Biochemist: Which surface of the target does this binder cover?

Structural biologist: A mostly helical patch of a grass terpene synthase, with exposed aromatic and aliphatic side chains bordered by charged ones. These structures and outcomes are computed predictions, and real binding may differ.

Biochemist: The target sequence is: MAANKPAAAGPHKLEMGAFQPCVWGDFFITYNPPLSQSSEMRMRERAEQLKVQVRALLEDSKNRSVADAVTLVETLERLGINNHFRGEIGTVLRHVLNEEPEFPASSDDLHIAALRFRLLRQHGFWVSADIFDKFKDQTGNFSTSLCSDLVSLLSLYNAAHLATPGEDALSDVIVFSRYHLEAMRNKLRPPMAEQVSRALDIPLPRTVRRLETMHYIKEYEKDESNNGPLLELSRLDFELVRSLHLKELRALSLWWRDLYDNVKLSYARDRLVENYFWTCSVFHEEEYSRARLMFAKTFGLLSLMDDTYDVHATLEDCYKLNEAIQRWDFLQNNSAYLGQSLN

The starting binder, a 94-residue miniprotein, is: MDEEFDEFFKRFPEKSEKFAKLLIEVLKDEESITEEEAKYLMFAVYDFLNGNGDEYDAMWLARFVAEYISAPEEEKEEAKKRFKRWLKWFKKRR

The predicted pose of the binder on its target:
Amino acid sequence: MAANKPAAAGPHKLEMGAFQPCVWGDFFITYNPPLSQSSEMRMRERAEQLKVQVRALLEDSKNRSVADAVTLVETLERLGINNHFRGEIGTVLRHVLNEEPEFPASSDDLHIAALRFRLLRQHGFWVSADIFDKFKDQTGNFSTSLCSDLVSLLSLYNAAHLATPGEDALSDVIVFSRYHLEAMRNKLRPPMAEQVSRALDIPLPRTVRRLETMHYIKEYEKDESNNGPLLELSRLDFELVRSLHLKELRALSLWWRDLYDNVKLSYARDRLVENYFWTCSVFHEEEYSRARLMFAKTFGLLSLMDDTYDVHATLEDCYKLNEAIQRWDFLQNNSAYLGQSLN
Amino acid sequence: MDEEFDEFFKRFPEKSEKFAKLLIEVLKDEESITEEEAKYLMFAVYDFLNGNGDEYDAMWLARFVAEYISAPEEEKEEAKKRFKRWLKWFKKRR
Repeated sequence: MAANKPAAAGPHKLEMGAFQPCVWGDFFITYNPPLSQSSEMRMRERAEQLKVQVRALLEDSKNRSVADAVTLVETLERLGINNHFRGEIGTVLRHVLNEEPEFPASSDDLHIAALRFRLLRQHGFWVSADIFDKFKDQTGNFSTSLCSDLVSLLSLYNAAHLATPGEDALSDVIVFSRYHLEAMRNKLRPPMAEQVSRALDIPLPRTVRRLETMHYIKEYEKDESNNGPLLELSRLDFELVRSLHLKELRALSLWWRDLYDNVKLSYARDRLVENYFWTCSVFHEEEYSRARLMFAKTFGLLSLMDDTYDVHATLEDCYKLNEAIQRWDFLQNNSAYLGQSLN
Repeated sequence: MDEEFDEFFKRFPEKSEKFAKLLIEVLKDEESITEEEAKYLMFAVYDFLNGNGDEYDAMWLARFVAEYISAPEEEKEEAKKRFKRWLKWFKKRR
């Protein structure tokens, strides 16, 4: 089985030139989901029971340290179950921000400081990068003792990728942390070896969440201090979401085959499966099922348009569409609209 | 919204405009979405396929659109406000 992933850098080009046949054929049409309806119902019932326990953990975390609170939130996010607790997580993070405002100045734990920074920024709360200054010497360099502190270095590396334009200090953090993580790379043991390797390849804030969850579940189950209910919920949810994805892809494949046969799309590119997997990488959660279907169908229909019209016209349309949408706040005039210039 | 949609599609070559309008009608019939939702969807897809920017930013654009489309009716306005705020930041990066 081979699946091409979109490139991580650079712009994507529209597919041009020779048509390539679908490598999957009817596989996803003929593939039956492994979960029976009764098994799925039992799994959902168990997941709801576990969610009650997780909500209790989140509520209790407000009575514990900042370290415990942010560690729990990160664990839920890496396990891929955070979407079930958006409200509760928001409350925890607001508490961390409002009830512990002196934490950055009062804590010597760089790992927790970096994790707090990353989670707050990822959730839309502003936190200044100046909180890292206390870990720097008079020349602006991080302490040499940090060079061997793997957990702190990794957390710092991931946090620095939340930089906004103009935060040059965070660019320096990336260079520093990457250098020392690379230096220790060949000396690491599992699971840290794999975690560092993944982060150096694609930093955690930029990685595909679904892929991170696949790796993290295996690592979490081997952690002797893991929380059983979190692990069980993560496994159940992962399987339920995978089952849903397979059902969605089957439905999309049937829809596409019907369209393909009726309009003789043998001249058109068939990228339906690849387009669907892209939607899973961007928004895998069950609540986005409608969005995945809509995006995948749109990709398919635009591919049809591209293959029906010459490439030159299609590229111009894409440029015009992109330009117009970026300026839509200025498109207030509705004249009789037929025949009007948008210049 | 209809005004923005019509102005937007006037920029396409005639045959592409007609096909784009057909795509919108197909999506509306298939998925019961509004024209505004369809507009945002088309924008996110075109940006991904044809953008010169960072792929990461294109993925976030798509995710914000997905959040708007998927939001319950009572949350749609707030989801739209979050998307609009992010879009202003996105335009600054471009």

How do they fit together?

Structural biologist: The binder's second helix lies against target Leu301, Leu302 and Met305. Its third and fourth helices cover target Trp278, Phe295 and Phe299.

Biochemist: Taking that as the baseline, what happens with binder lysine 39 to isoleucine and tyrosine 46 to phenylalanine?

Structural biologist: Predicted affinity is about the same. Position 39 makes no lasting contact either way. Phe46 rests against target Leu302, which the tyrosine only grazed, but the binder shifts and its Val45 loses that leucine. Gains and losses may cancel, and the baseline stays.

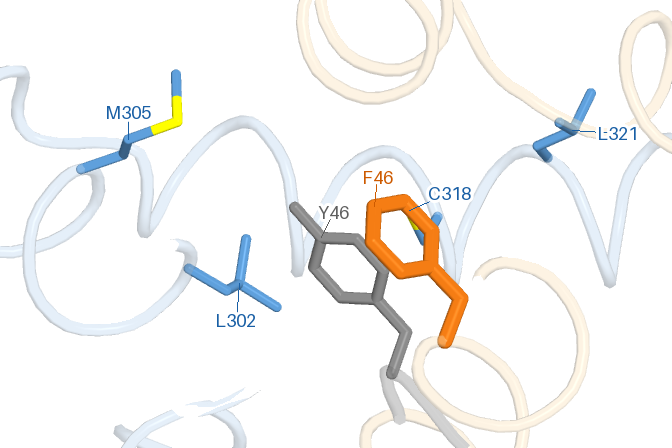
Binder tyrosine 46 to phenylalanine near target Leu302 and Met305, with the old side chain gray, the new one orange and target residues blue. These views use one predicted model apiece and draw its polar contacts as dashes; the discussion ignores those that don't recur across predictions.

Biochemist: And phenylalanine 83 to leucine with arginine 93 to methionine, in the fifth helix?

Structural biologist: The modelled interaction is essentially unchanged. Position 83 stays off the target. Met93 settles against target Pro165, which the arginine only brushed, while binder Lys15 leaves target Tyr309. Neither replacement is kept.

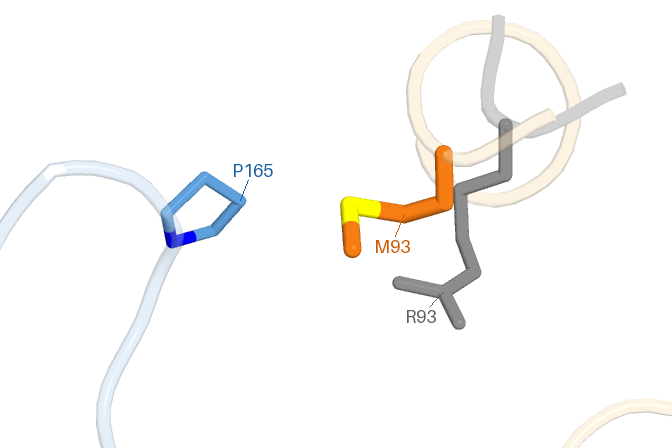
Binder arginine 93 to methionine beside target Pro165.

Biochemist: What about glutamate 37 to isoleucine and methionine 59 to leucine?

Structural biologist: Predicted affinity is far lower, and the binder can no longer be placed reliably. Glu37 had no steady contact, whereas Met59 lay against target Trp278 and Val282. Branched leucine may fit there less well than flexible methionine, but either replacement could be responsible.

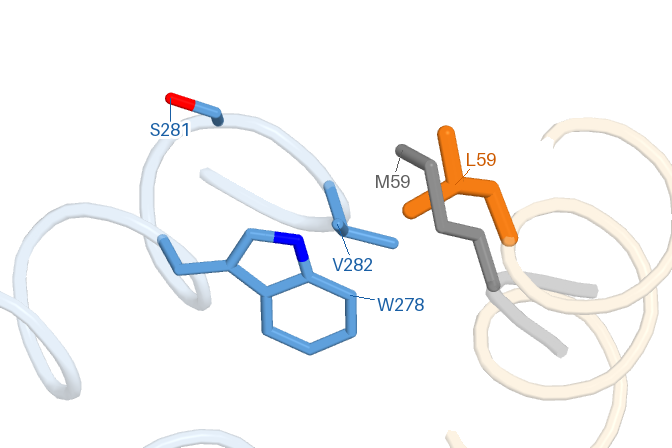
Binder methionine 59 to leucine near target Trp278, Ser281 and Val282.

Biochemist: Suppose glutamate 37 to isoleucine comes with leucine 87 to isoleucine instead?

Structural biologist: The modelled interaction is much weaker. Neither position engages the target before or after, yet the binder moves, and its Glu31 loses a hydrogen bond to the backbone of target Arg290 and its contact with Met294. Ile37 is common to both designs, so it may disturb the binder's third helix, though it never appears alone.

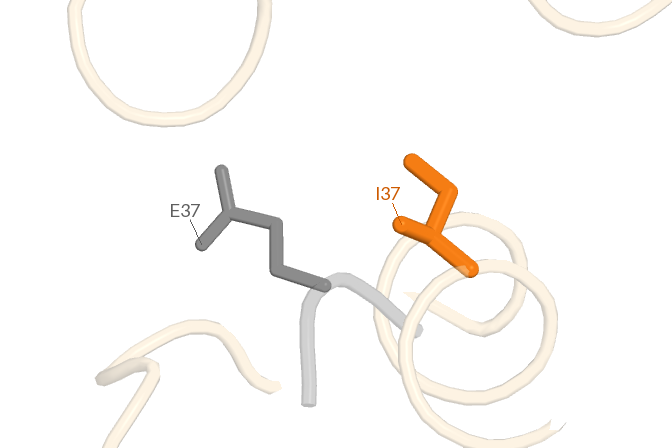
Binder glutamate 37 to isoleucine, with the old binder overlaid on the new pose and no target residue near enough to show.

Biochemist: How does glutamate 31 to aspartate fare with isoleucine 33 to tyrosine?

Structural biologist: It gives lower predicted affinity. Glu31 bonded to the backbone of target Arg290, lay against Met294 and formed a salt bridge with Lys297. Aspartate keeps the charge but is a carbon shorter, and only skims Arg290. In the neighboring loop, Tyr33 keeps isoleucine's Met294 contact and adds Arg290. Lost reach at position 31 is a plausible cause, and the baseline stands.

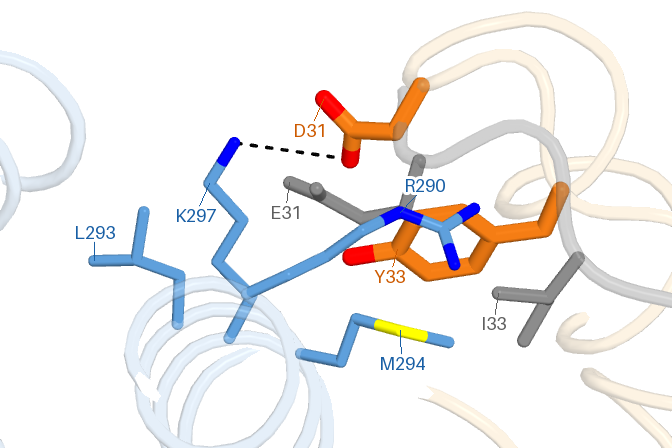
Binder glutamate 31 to aspartate and isoleucine 33 to tyrosine near target Arg290, Met294 and Lys297.

Biochemist: What of lysine 39 to phenylalanine and serine 70 to lysine?

Structural biologist: Predicted affinity falls sharply. Position 39 remains off the target. Lys70, in the fourth helix, keeps serine's contact with target Tyr288 and also reaches Glu287, without a salt bridge. The binder shifts and its Lys15 leaves target Tyr309, but that also happened in neutral designs, so the contacts don't explain the drop.

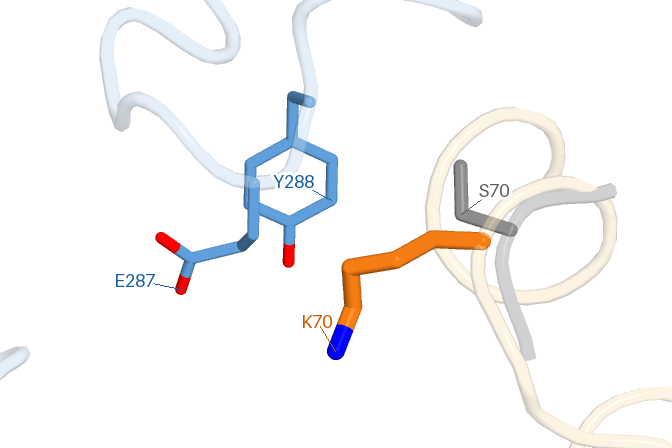
Binder serine 70 to lysine near target Glu287 and Tyr288, with the old binder overlaid on the new pose.

Biochemist: And phenylalanine 48 to arginine with glutamate 55 to aspartate?

Structural biologist: The modelled interaction gets stronger, making this the new baseline. Arg48, in the third helix, lies against target Trp278 and Phe299, as the phenylalanine did. Arginine can suit aromatic neighbors, offering a long aliphatic stem and a positive tip attracted to ring faces. Asp55 gives up glutamate's faint contacts with target Trp278 and residues 6 to 9, and the shifted binder loses the salt bridge from its Asp54 to target Arg206. Either replacement could account for the gain.

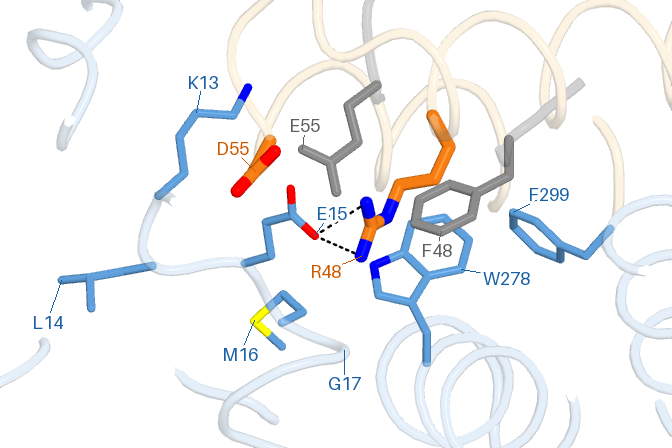
Binder phenylalanine 48 to arginine and glutamate 55 to aspartate, with target Trp278, Phe299 and Lys13 through Gly17.

Biochemist: From there, what do phenylalanine 19 to glutamine and leucine 23 to isoleucine do?

Structural biologist: Predicted affinity hardly moves. Phe19 touched target Leu301, Met305 and Ile325, and polar glutamine retains only Met305. Ile23 keeps Leu301 and Leu302 and adds Met305, while binder Leu22 and Val26 pick up target Met305 and Leu301, respectively. The second helix seems to compensate by resettling. The baseline is retained.

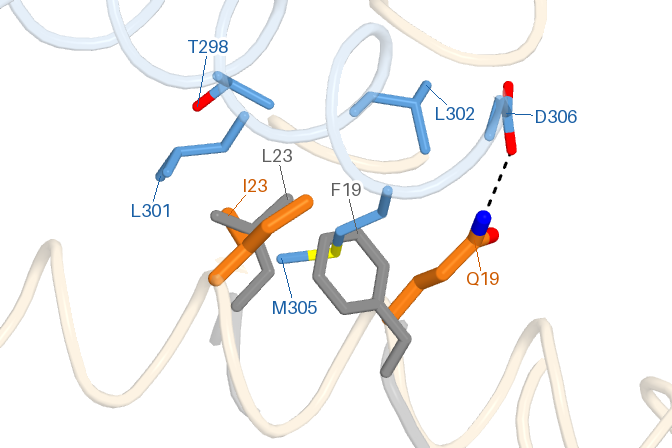
Binder phenylalanine 19 to glutamine and leucine 23 to isoleucine near target Leu301, Leu302 and Met305, with the old binder overlaid on the new pose.

Biochemist: What about proline 13 to phenylalanine, with arginine 48 back to phenylalanine?

Structural biologist: That makes the modelled interaction far weaker. Loop position 13 stays clear of the target, and Phe48 meets the same rings as arginine. Binder Asp54 regains its salt bridge, while binder Arg63 stops resting on target Val282. This fits a preference for Arg48, but removing a rigid proline could also unsettle the loop.

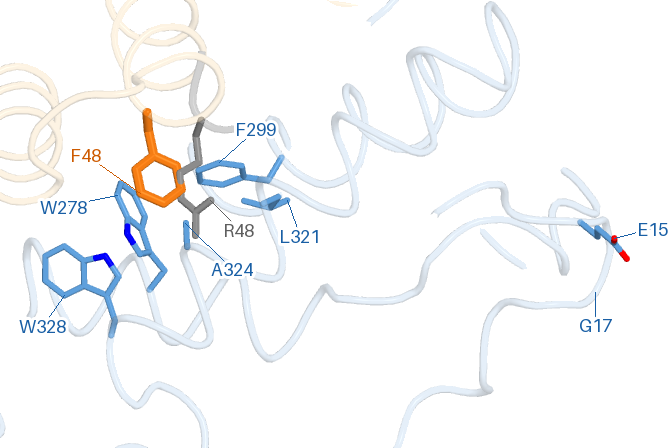
Binder arginine 48 to phenylalanine near target Trp278 and Phe299.

Biochemist: And valine 26 to tyrosine with tyrosine 46 to glutamine?

Structural biologist: Predicted affinity is higher, and both replacements join the baseline. Val26, in the second helix, touched target Asp329, a poor match for a nonpolar side chain. The larger tyrosine reaches Leu301 and Trp328, which suit an aromatic ring. Gln46 only grazes target Leu302, as its predecessor did, and Asp306. Tyr26 looks the likelier contributor, though it isn't isolated.

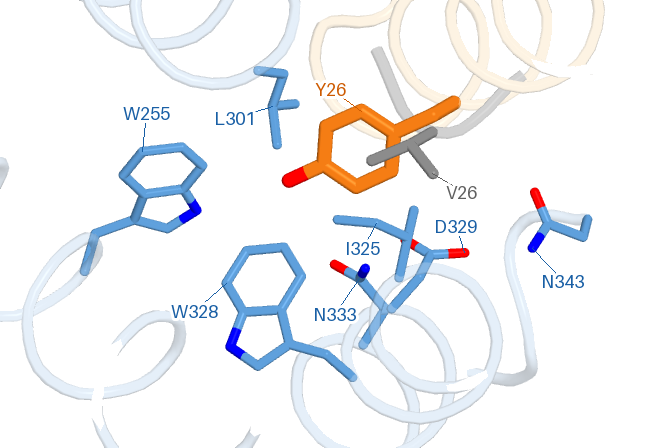
Binder valine 26 to tyrosine among target Trp255, Leu301, Trp328 and Asp329.

Biochemist: How about lysine 21 to glutamate and isoleucine 33 to phenylalanine?

Structural biologist: The modelled interaction holds roughly level, so the baseline stays. Position 21 is off the target throughout. Phe33 keeps target Met294 and adds Arg290, while contacts elsewhere come and go. A ring seems tolerated here, which points further toward Asp31 in the earlier design with Tyr33.

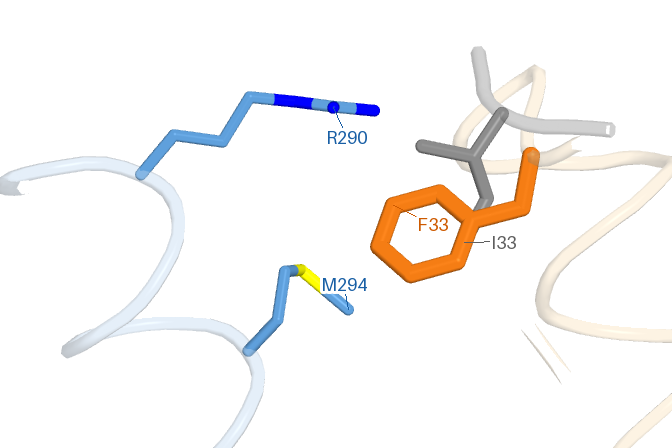
Binder isoleucine 33 to phenylalanine beside target Arg290 and Met294.

Biochemist: And serine 16 to asparagine with glutamate 17 to alanine?

Structural biologist: There is no real change in predicted affinity. Ser16 brushed target Met305 and Tyr309, Asn16 brushes Met305 and Asp306, and position 17 has no steady partner. Binder Tyr26 gains a hydrogen bond to target Trp255 without evident benefit. Neither replacement carries forward.

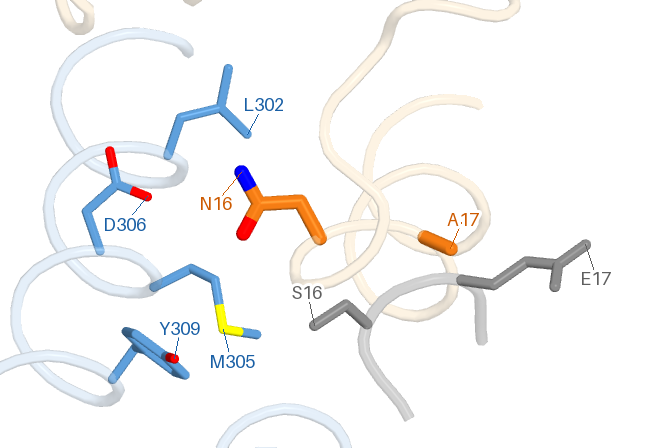
Binder serine 16 to asparagine and glutamate 17 to alanine near target Met305, Asp306 and Tyr309.

Biochemist: What follows from alanine 44 to glutamate and glutamate 67 to histidine?

Structural biologist: A much weaker modelled interaction, with no dependable placement of the binder. Ala44 sat against target Phe295, and Glu67 against Tyr288. Forcing a larger, negative side chain against that phenylalanine is probably costly, though His67 may share the blame.

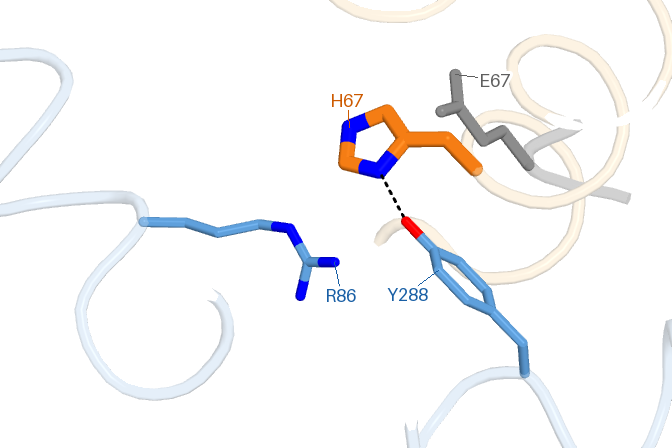
Binder glutamate 67 to histidine near target Arg86 and Tyr288.

Biochemist: And phenylalanine 19 to glutamine with methionine 42 to leucine?

Structural biologist: Predicted affinity is lower. Gln19 again keeps target Met305 but loses Leu301 and Ile325. Leu42 only skims target Thr298 and Leu302, whereas methionine rested on Leu302. Binder Val45 loses that leucine too, although Gln46 gains it. Gln19 was tolerated alongside Ile23 on an earlier baseline, so the cost may come from Leu42 or from missing compensation.

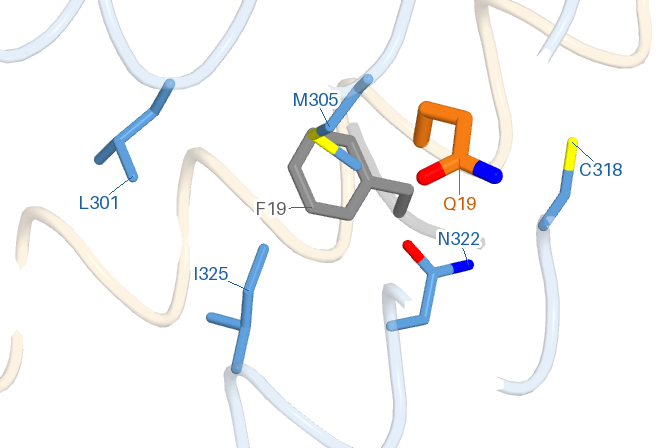
Binder phenylalanine 19 to glutamine near target Leu301, Met305 and Ile325.

Biochemist: Which design is best overall?

Structural biologist: The one carrying Tyr26, Gln46, Arg48 and Asp55, with higher predicted affinity than the start and a confidently modelled interface.

Its sequence is: MDEEFDEFFKRFPEKSEKFAKLLIEYLKDEESITEEEAKYLMFAVQDRLNGNGDDYDAMWLARFVAEYISAPEEEKEEAKKRFKRWLKWFKKRR

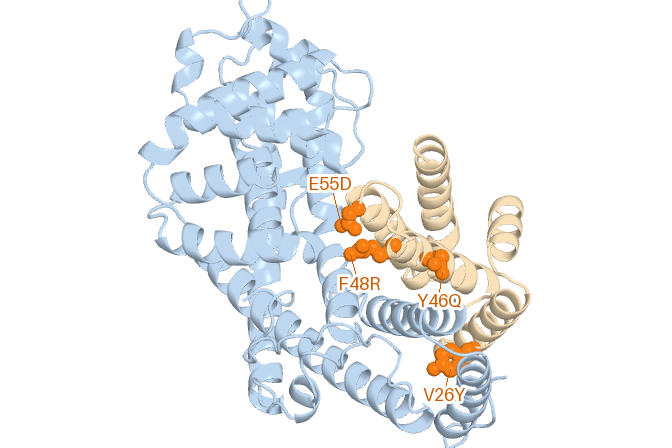
The final complex, with the target pale blue, the binder pale orange and side chains that differ from the start as orange spheres.

Biochemist: So what does this target want from a binder?

Structural biologist: The predictions favor nonpolar coverage of target Phe295, Phe299, Leu301, Leu302 and Met305, supplied by binder Phe19, Leu23, Leu41, Met42, Val45 and Leu49, with small side chains at 44 and 62. They favor Arg48 and Met59 against target Trp278, and Tyr26 against target Trp328. At the rim, long charged side chains reach their partners: binder Glu31 pairs with target Lys297, and binder Arg63 with target Glu285.

Because replacements came in pairs, the cautions are tentative: avoid shortening Glu31, charging position 44, or putting isoleucine at 37 or lysine at 70. Extra contacts at the edge alone don't reliably raise predicted affinity.